# A two-helix contact surface on dUTPase

A phenylalanine in a surface loop is the landmark of this site on deoxyuridine 5'-triphosphate nucleotidohydrolase (dUTPase), the enzyme that hydrolyses dUTP. The starting design, a 66-residue minibinder, approaches it with two helices and the loop between them. All structures and binding effects described here are computed predictions, with no laboratory measurement behind them.

Target sequence: MADQDLQNLRPATQTVQKRPSTSDLQTNDAKKLKTPIDNGAVSETTVPLQIKKLVANARLPTRGSAAAAGWDLCSAEDTVIEAGQRKLVSTGLAMAIPGGCYGRVAPRSGLAVKHGINTGAGVIDADYRGEVKVVLFNFGDQKFEIKEGDRIAQLILERIYVPELQEVEVLEESVRGAGGFGSTGN

Starting binder sequence: GPALSPEEEAEALEEVRMQAEFMKQAGYFDGGNAARIARFKNFFYNYHPDVDPDKIDAVVDEVLRQ

A model of the two together, with the target as the first chain:
Amino acid sequence: MADQDLQNLRPATQTVQKRPSTSDLQTNDAKKLKTPIDNGAVSETTVPLQIKKLVANARLPTRGSAAAAGWDLCSAEDTVIEAGQRKLVSTGLAMAIPGGCYGRVAPRSGLAVKHGINTGAGVIDADYRGEVKVVLFNFGDQKFEIKEGDRIAQLILERIYVPELQEVEVLEESVRGAGGFGSTGN
Amino acid sequence: GPALSPEEEAEALEEVRMQAEFMKQAGYFDGGNAARIARFKNFFYNYHPDVDPDKIDAVVDEVLRQ
């Protein structure tokens, strides 16, 4: 068994997020959320998902239908994941996730049941500009061949709420704890 | 001392749990497939060689019992 790959692939299952440059621009954008297009009549507020191909053969993400939850992510390489190994697979893409969202790299469940292939749950922060890579685990007993252009995961953009933290001595919900108004009120 | 701190061991076991839960939910272990379960455990014996295999087994077996 080739343990070098085992030691290089640590328990950080959200391995998509390399240490970003920690540019404060993206964190500041998260505090100024835009109205999404889904608020009905406001069509001009859609912030696009900007995609940059880092190599000429990268495939743009595509949706399987207008109602699909996410975008298919495709491999930019021919590669093989040997039985019992895990591997980072390149998409050849970088992206600017809109402020107020993160990108989730989600698995394709058919690969799991049929081939023993799983993806690590990956989080792409809105300020990450490095290549998006997909971790694939091969729990099966046969090698898993990937061809350039194969769909290996999906990308789902999820809105998040990022308030400032406020440390308190007493939580408002402690009032709800049956003694709601500072105990039972006698 | 050991190559793996208690915190690192706990993180490795949590990875094992999360992977086992997903693969079970996907149907990979359906029918109590002993060969697939053994390969899954062996994967993590090799990826986490400093973690006691009995702890890996316990986590996987716990997930599969639910």

At the outset, binder residues Q19, M23, F40, F43 and F44 surround that phenylalanine, the target's F139. Each round mutates the current lead, meaning the best design so far, which is initially the starting sequence. Mutations always refer to the binder.

## The charged edges

In round 1, E15->D likely loses on binding against the current lead. E15, on helix 1, rests against target P11 and forms a salt bridge with target R86. Aspartate keeps the charge but is one carbon shorter and makes no lasting contact, which suggests it lacks the reach. Binder Y47 gains a contact with target F137, but the mutation is dropped.

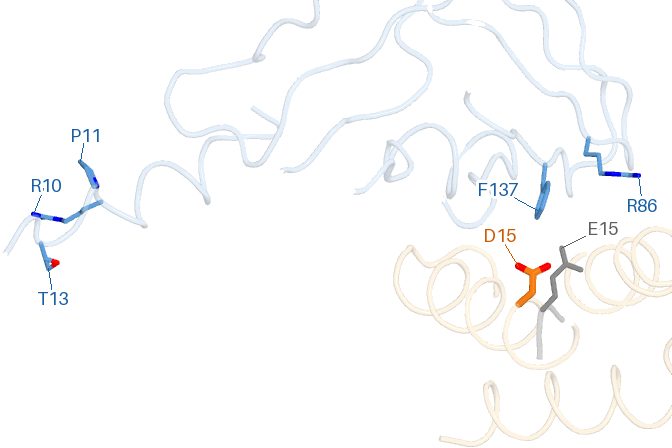
E15->D near target P11 and R86, with the old side chain gray, the new one orange and target residues blue. Dashes in these pictures mark polar contacts in a single prediction; the discussion ignores those that don't recur across predictions.

In round 2, the R39->Y variant is predicted to underperform the current lead by a wide margin. R39, on helix 2, forms a salt bridge with target D141. With tyrosine, the binder has no reliable placement, so the cause is uncertain; a rigid ring may fit poorly beside this polar loop.

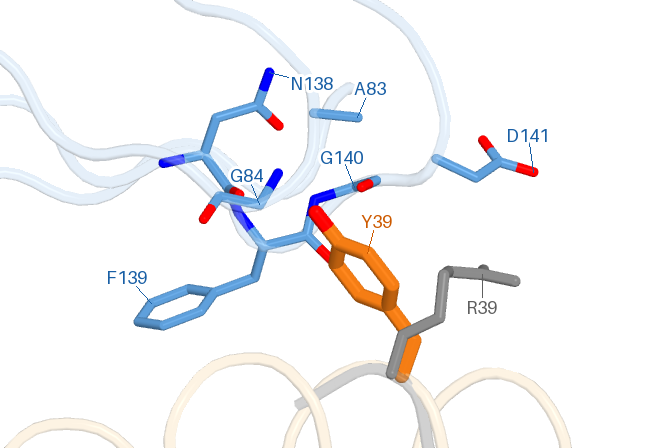
R39->Y, laid onto the earlier design's pose, near target F139 and D141.

## Around F139 and N118

Round 3 introduces Q19->W, and predicted binding declines sharply. Q19, on helix 1, hydrogen-bonds to target N118 while lying against target F137 and F139. The variant yields no trustworthy complex, plausibly because tryptophan is too large for that space.

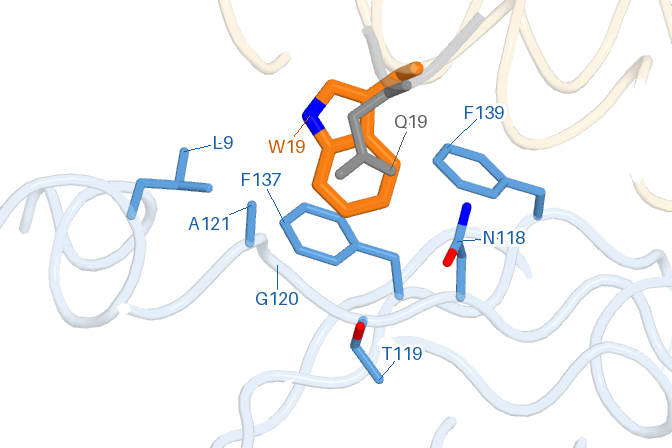
Q19->W among target N118, F137 and F139.

Round 4 tests Y28->V, whose modelled binding is judged far worse. Y28 reaches from the binder's loop to cover target G116 and hydrogen-bond to the backbone of target F139. Valine has neither the length nor the hydroxyl for this, which may be why the binder finds no settled position.

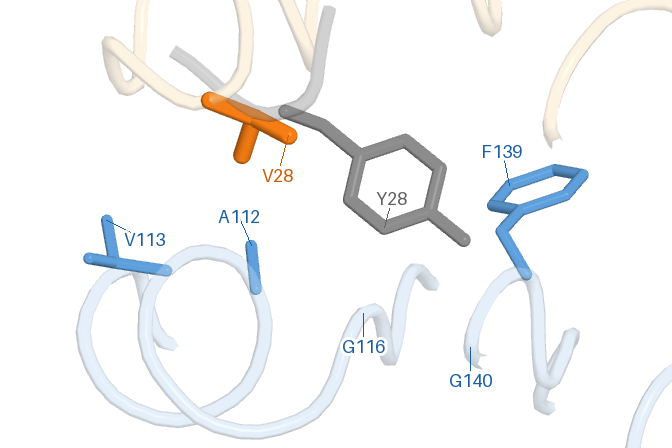
Y28->V near target G116 and F139.

In round 5, E11->A with F44->M likely loses to the current lead on binding. Position 11, on helix 1, has no persistent target contact in either form. On helix 2, methionine still meets target F139, though without phenylalanine's flat ring. Binder F22 gains target S109 and A112, and binder Y47 gains F137, while the salt bridge from binder E15 to R86 disappears. This round alone cannot separate the two mutations.

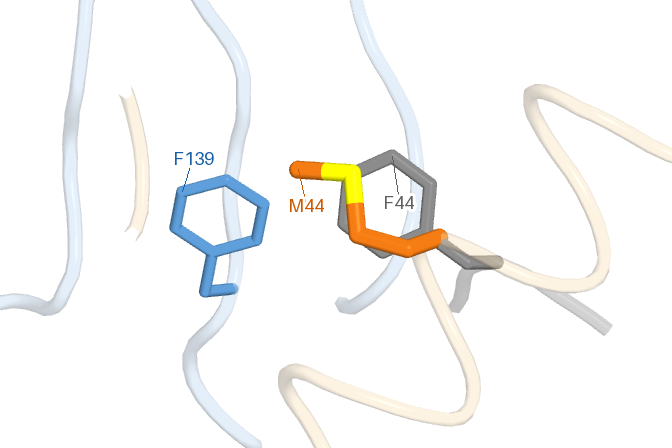
F44->M beside target F139.

The Q19->D variant of round 6 falls far below the current lead in predicted binding. Aspartate keeps the hydrogen bond to target N118 but loses the contacts with F137 and F139. The hydrogen bond alone appears insufficient, and a short, charged side chain probably suits these aromatic neighbours poorly.

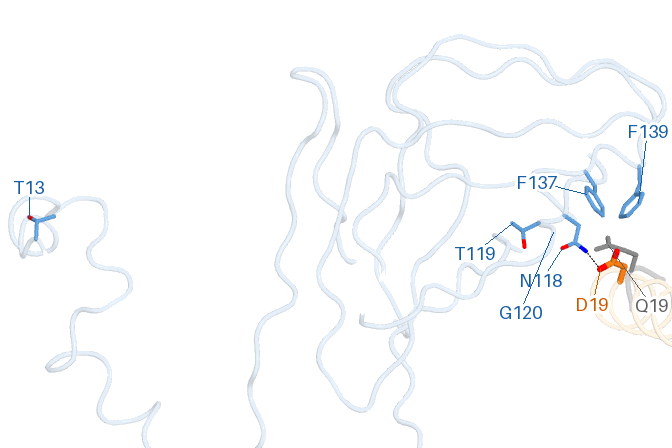
Q19->D near target N118, F137 and F139.

Round 7 combines Q19->H and R39->N, and predicted binding improves. Histidine preserves the hydrogen bond to target N118 and the contacts with F137 and F139. Its compact, polar ring plausibly supplies the surface aspartate lacks without tryptophan's bulk. N39 only grazes target F139 and D141.

Binder F22 also picks up target A112, and binder Y47 picks up F137. The salt bridges to D141 and R86 are both gone, so neither seems indispensable. Neither mutation can take the credit alone, and both carry forward in the new lead.

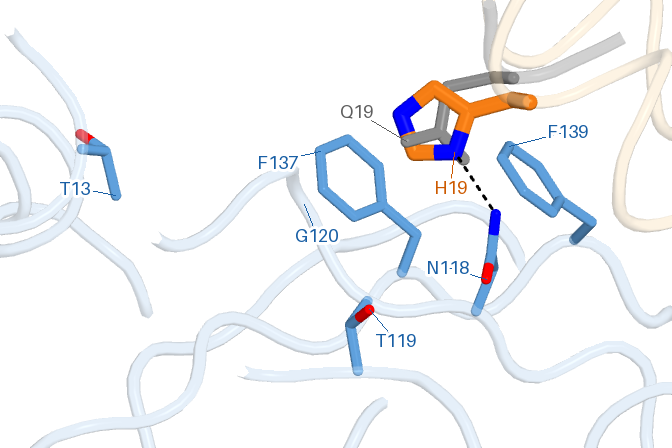
Q19->H among target N118, F137 and F139.

## The outer face of helix 1

Round 8 tests E14->A, and its computed binding is judged better. Neither side chain holds a contact with the target, so the interface does not explain the gain. Alanine may stabilise the helix or ease repulsion among nearby glutamates. A14 joins H19 and N39 in the current lead.

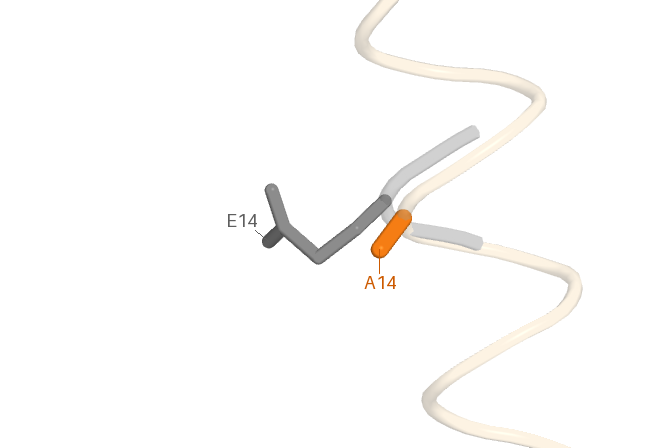
E14->A, with no target residue close enough to be drawn.

In round 9, E11->A alone likely ties with the current lead on binding. Position 11 again stays clear of the target. Replacing an outer glutamate with alanine is therefore no general recipe, and the lead keeps E11.

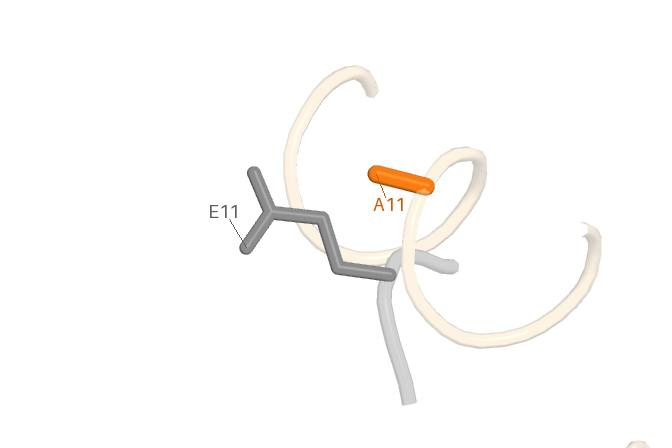
E11->A, with no target residue near enough to be shown.

## Helix 2 and the neighbouring rim

In round 10, the variant carrying R36->H and Y47->E is predicted to underperform the current lead. In the lead, binder R36 hydrogen-bonds to the backbone of target V113, and binder Y47 lies against target R86 and F137. H36 loses its hold on the target, and binder Y28 also leaves V113. E47 forms a salt bridge with R86 but gives up F137. The new charge pair does not appear to offset these losses, although either mutation could be responsible.

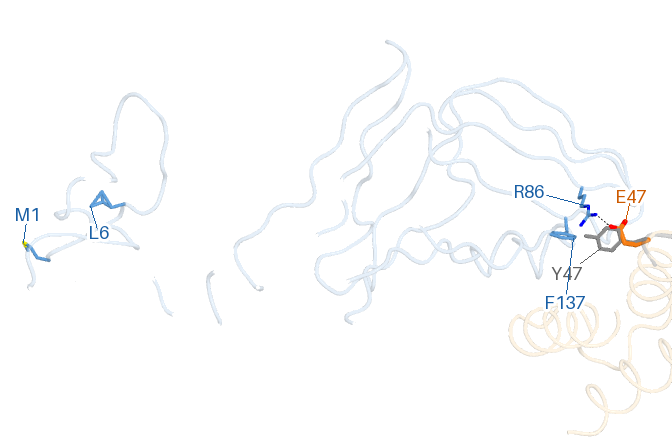
Y47->E near target R86 and F137.

Round 11 makes F44->M by itself, and predicted binding declines. Methionine still touches target F139, so the presence of a contact does not settle its quality. A flexible chain probably fits that ring less well than another aromatic ring does. Together with round 9, this points to F44->M as the likelier cause of the loss in round 5.

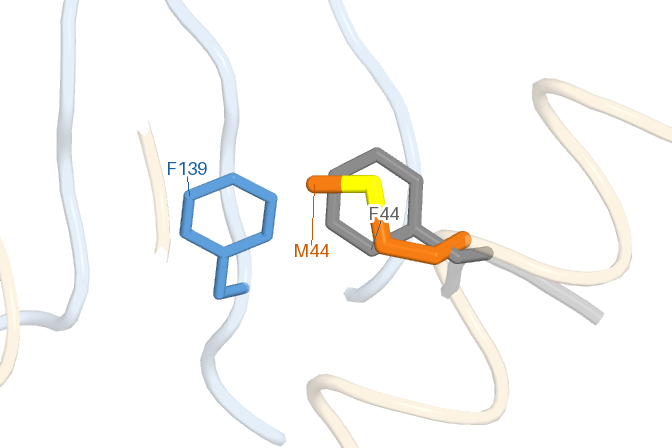
F44->M next to target F139.

Round 12 tests F40->A, and modelled binding is judged far worse. Binder F40 also sits against target F139. Cutting it back to a methyl group leaves no dependable docking arrangement, suggesting that the ring forms an important wall of the pocket around F139.

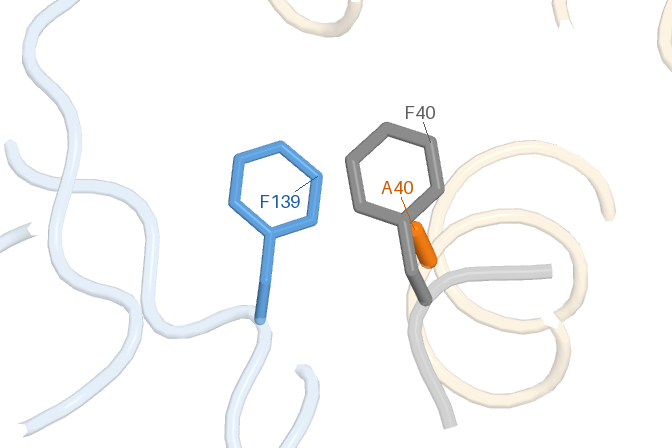
F40->A beside target F139.

In round 13, M18->E likely loses on binding against the current lead. M18, on helix 1, only brushes target N118 and A121, and glutamate retains just the faint contact with A121. Such marginal contacts explain little, though a charge may be unwelcome at this rim.

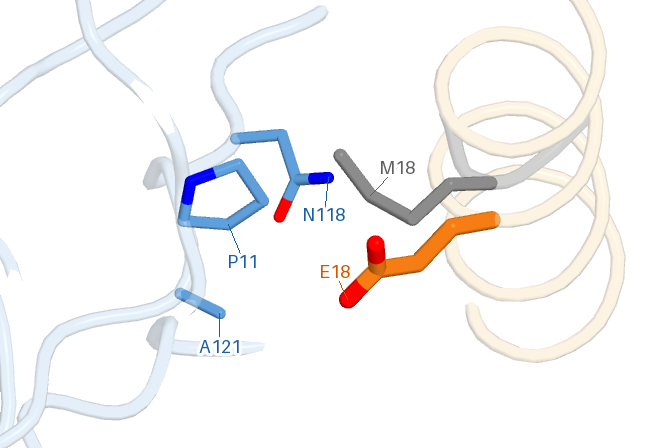
M18->E near target N118 and A121.

The round 14 variant, A26->R with F43->L, trails the current lead in predicted binding. On helix 1, A26 skims target S109, A112 and V113; arginine makes fuller contact with S109 and A112, while binder F22 loses A112. On helix 2, L43 keeps target G84, Q85, F137 and F139 but no longer reaches N138, and binder F44 gains F137. Arginine may crowd F22, or leucine may cover too little surface; the pairing leaves this open.

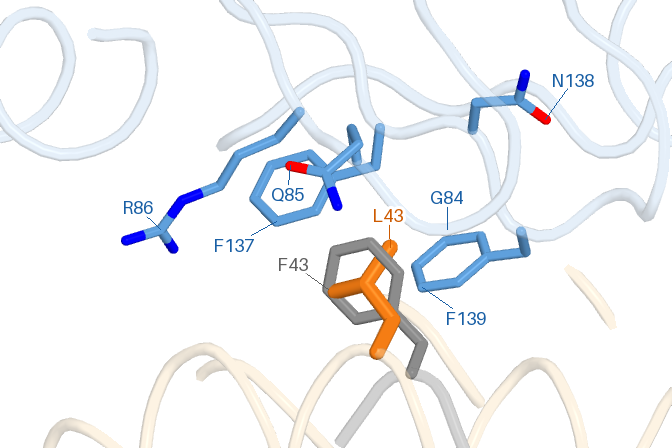
F43->L among target G84, Q85, F137, N138 and F139.

Round 15 introduces R36->Y and Y47->I, and predicted binding drops steeply. Y36 loses the hydrogen bond to target V113 and only just reaches D141. I47 stays against target R86 but loses F137. Binder Y28 shifts from V113 to F139, and binder F22 and A26 gain contact with target S109. The losses echo round 10, suggesting that R36, Y47 or both help seat the binder.

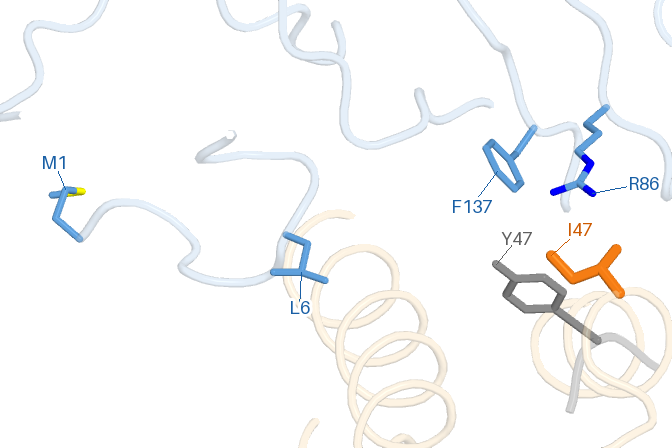
Y47->I near target R86 and F137.

Round 16 tests F44->L, whose computed binding is judged worse. Leucine is hydrophobic but makes only glancing contact with target F139. Since methionine also falls short, position 44 appears to need phenylalanine's shape as well as its nonpolar character.

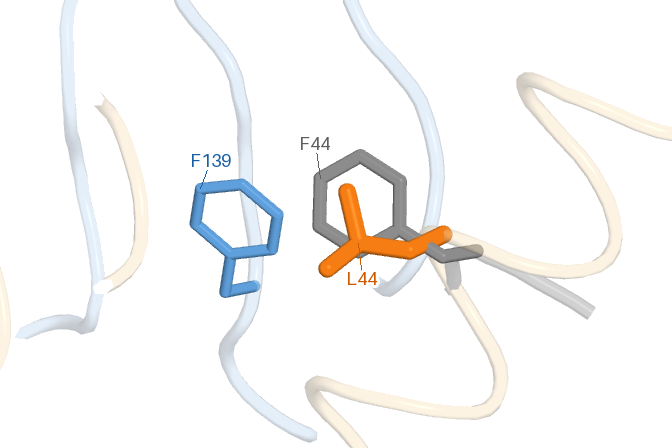
F44->L beside target F139.

## The patch around A112 and G116

In round 17, F22->S with M23->T likely loses heavily to the current lead on binding. On helix 1, F22 covers target P107, A112 and N118, while M23 spans A112, G116, I117, N118 and F139. With both made small and polar, no credible complex emerges. Lost hydrophobic coverage is a reasonable explanation, but the share of each mutation is unknown.

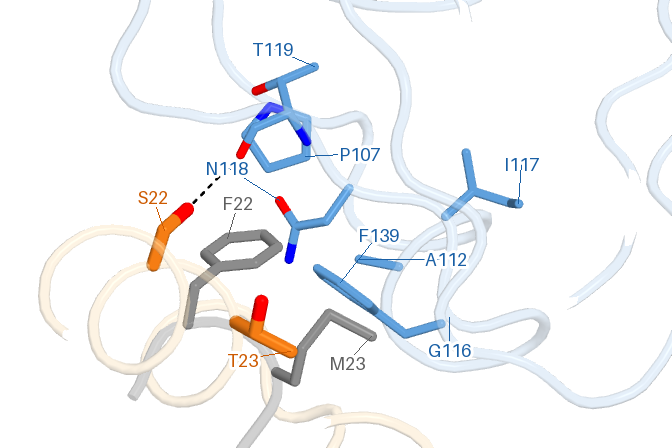
F22->S and M23->T near target P107, A112, G116, N118 and F139.

In round 18, the Y28->I and Y47->Q variant is predicted to underperform the current lead severely. In the lead, Y28 covers target V113 and G116, and Y47 covers target R86 and F137. Without these rings, the binder's position is unresolved. The result agrees with the poor showing of valine at position 28, but does not isolate either mutation.

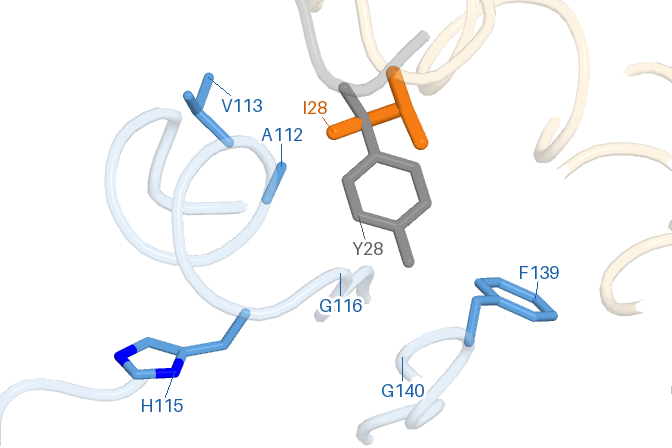
Y28->I near target V113 and G116.

## What the target wants

The best design overall is the round 8 lead, carrying E14->A, Q19->H and R39->N. It is predicted to bind far better than the starting design, and its interface is modelled with confidence.

Final binder sequence: GPALSPEEEAEALAEVRMHAEFMKQAGYFDGGNAARIANFKNFFYNYHPDVDPDKIDAVVDEVLRQ

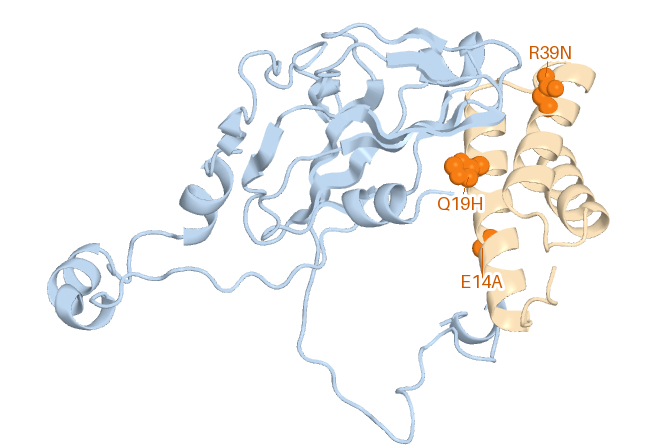
The whole final complex, with the target pale blue, the binder pale orange and side chains that differ from the start as orange spheres.

The predictions favor an aromatic enclosure for target F139. Keep binder F40 and F44, both supported by single mutations, and preferably F43 beside them. At binder position 19, they favor a medium-sized, neutral side chain such as histidine that hydrogen-bonds to target N118 while touching F137 and F139.

Around that centre, they favor large hydrophobic side chains at binder positions 22 and 23, and tyrosine at 28, to cover the target from P107 to N118. Binder R36 against the V113 backbone and Y47 against R86 and F137 are also worth keeping, although they, like F22, M23 and F43, are tested only in paired mutations. Alanine is favored at position 14, for reasons the contacts do not reveal.

The predictions argue against shrinking the interface rings, placing tryptophan or aspartate at 19, or introducing tyrosine at 39, aspartate at 15 or glutamate at 18. Close nonpolar fit around F139 appears to matter more than salt bridges at the edges.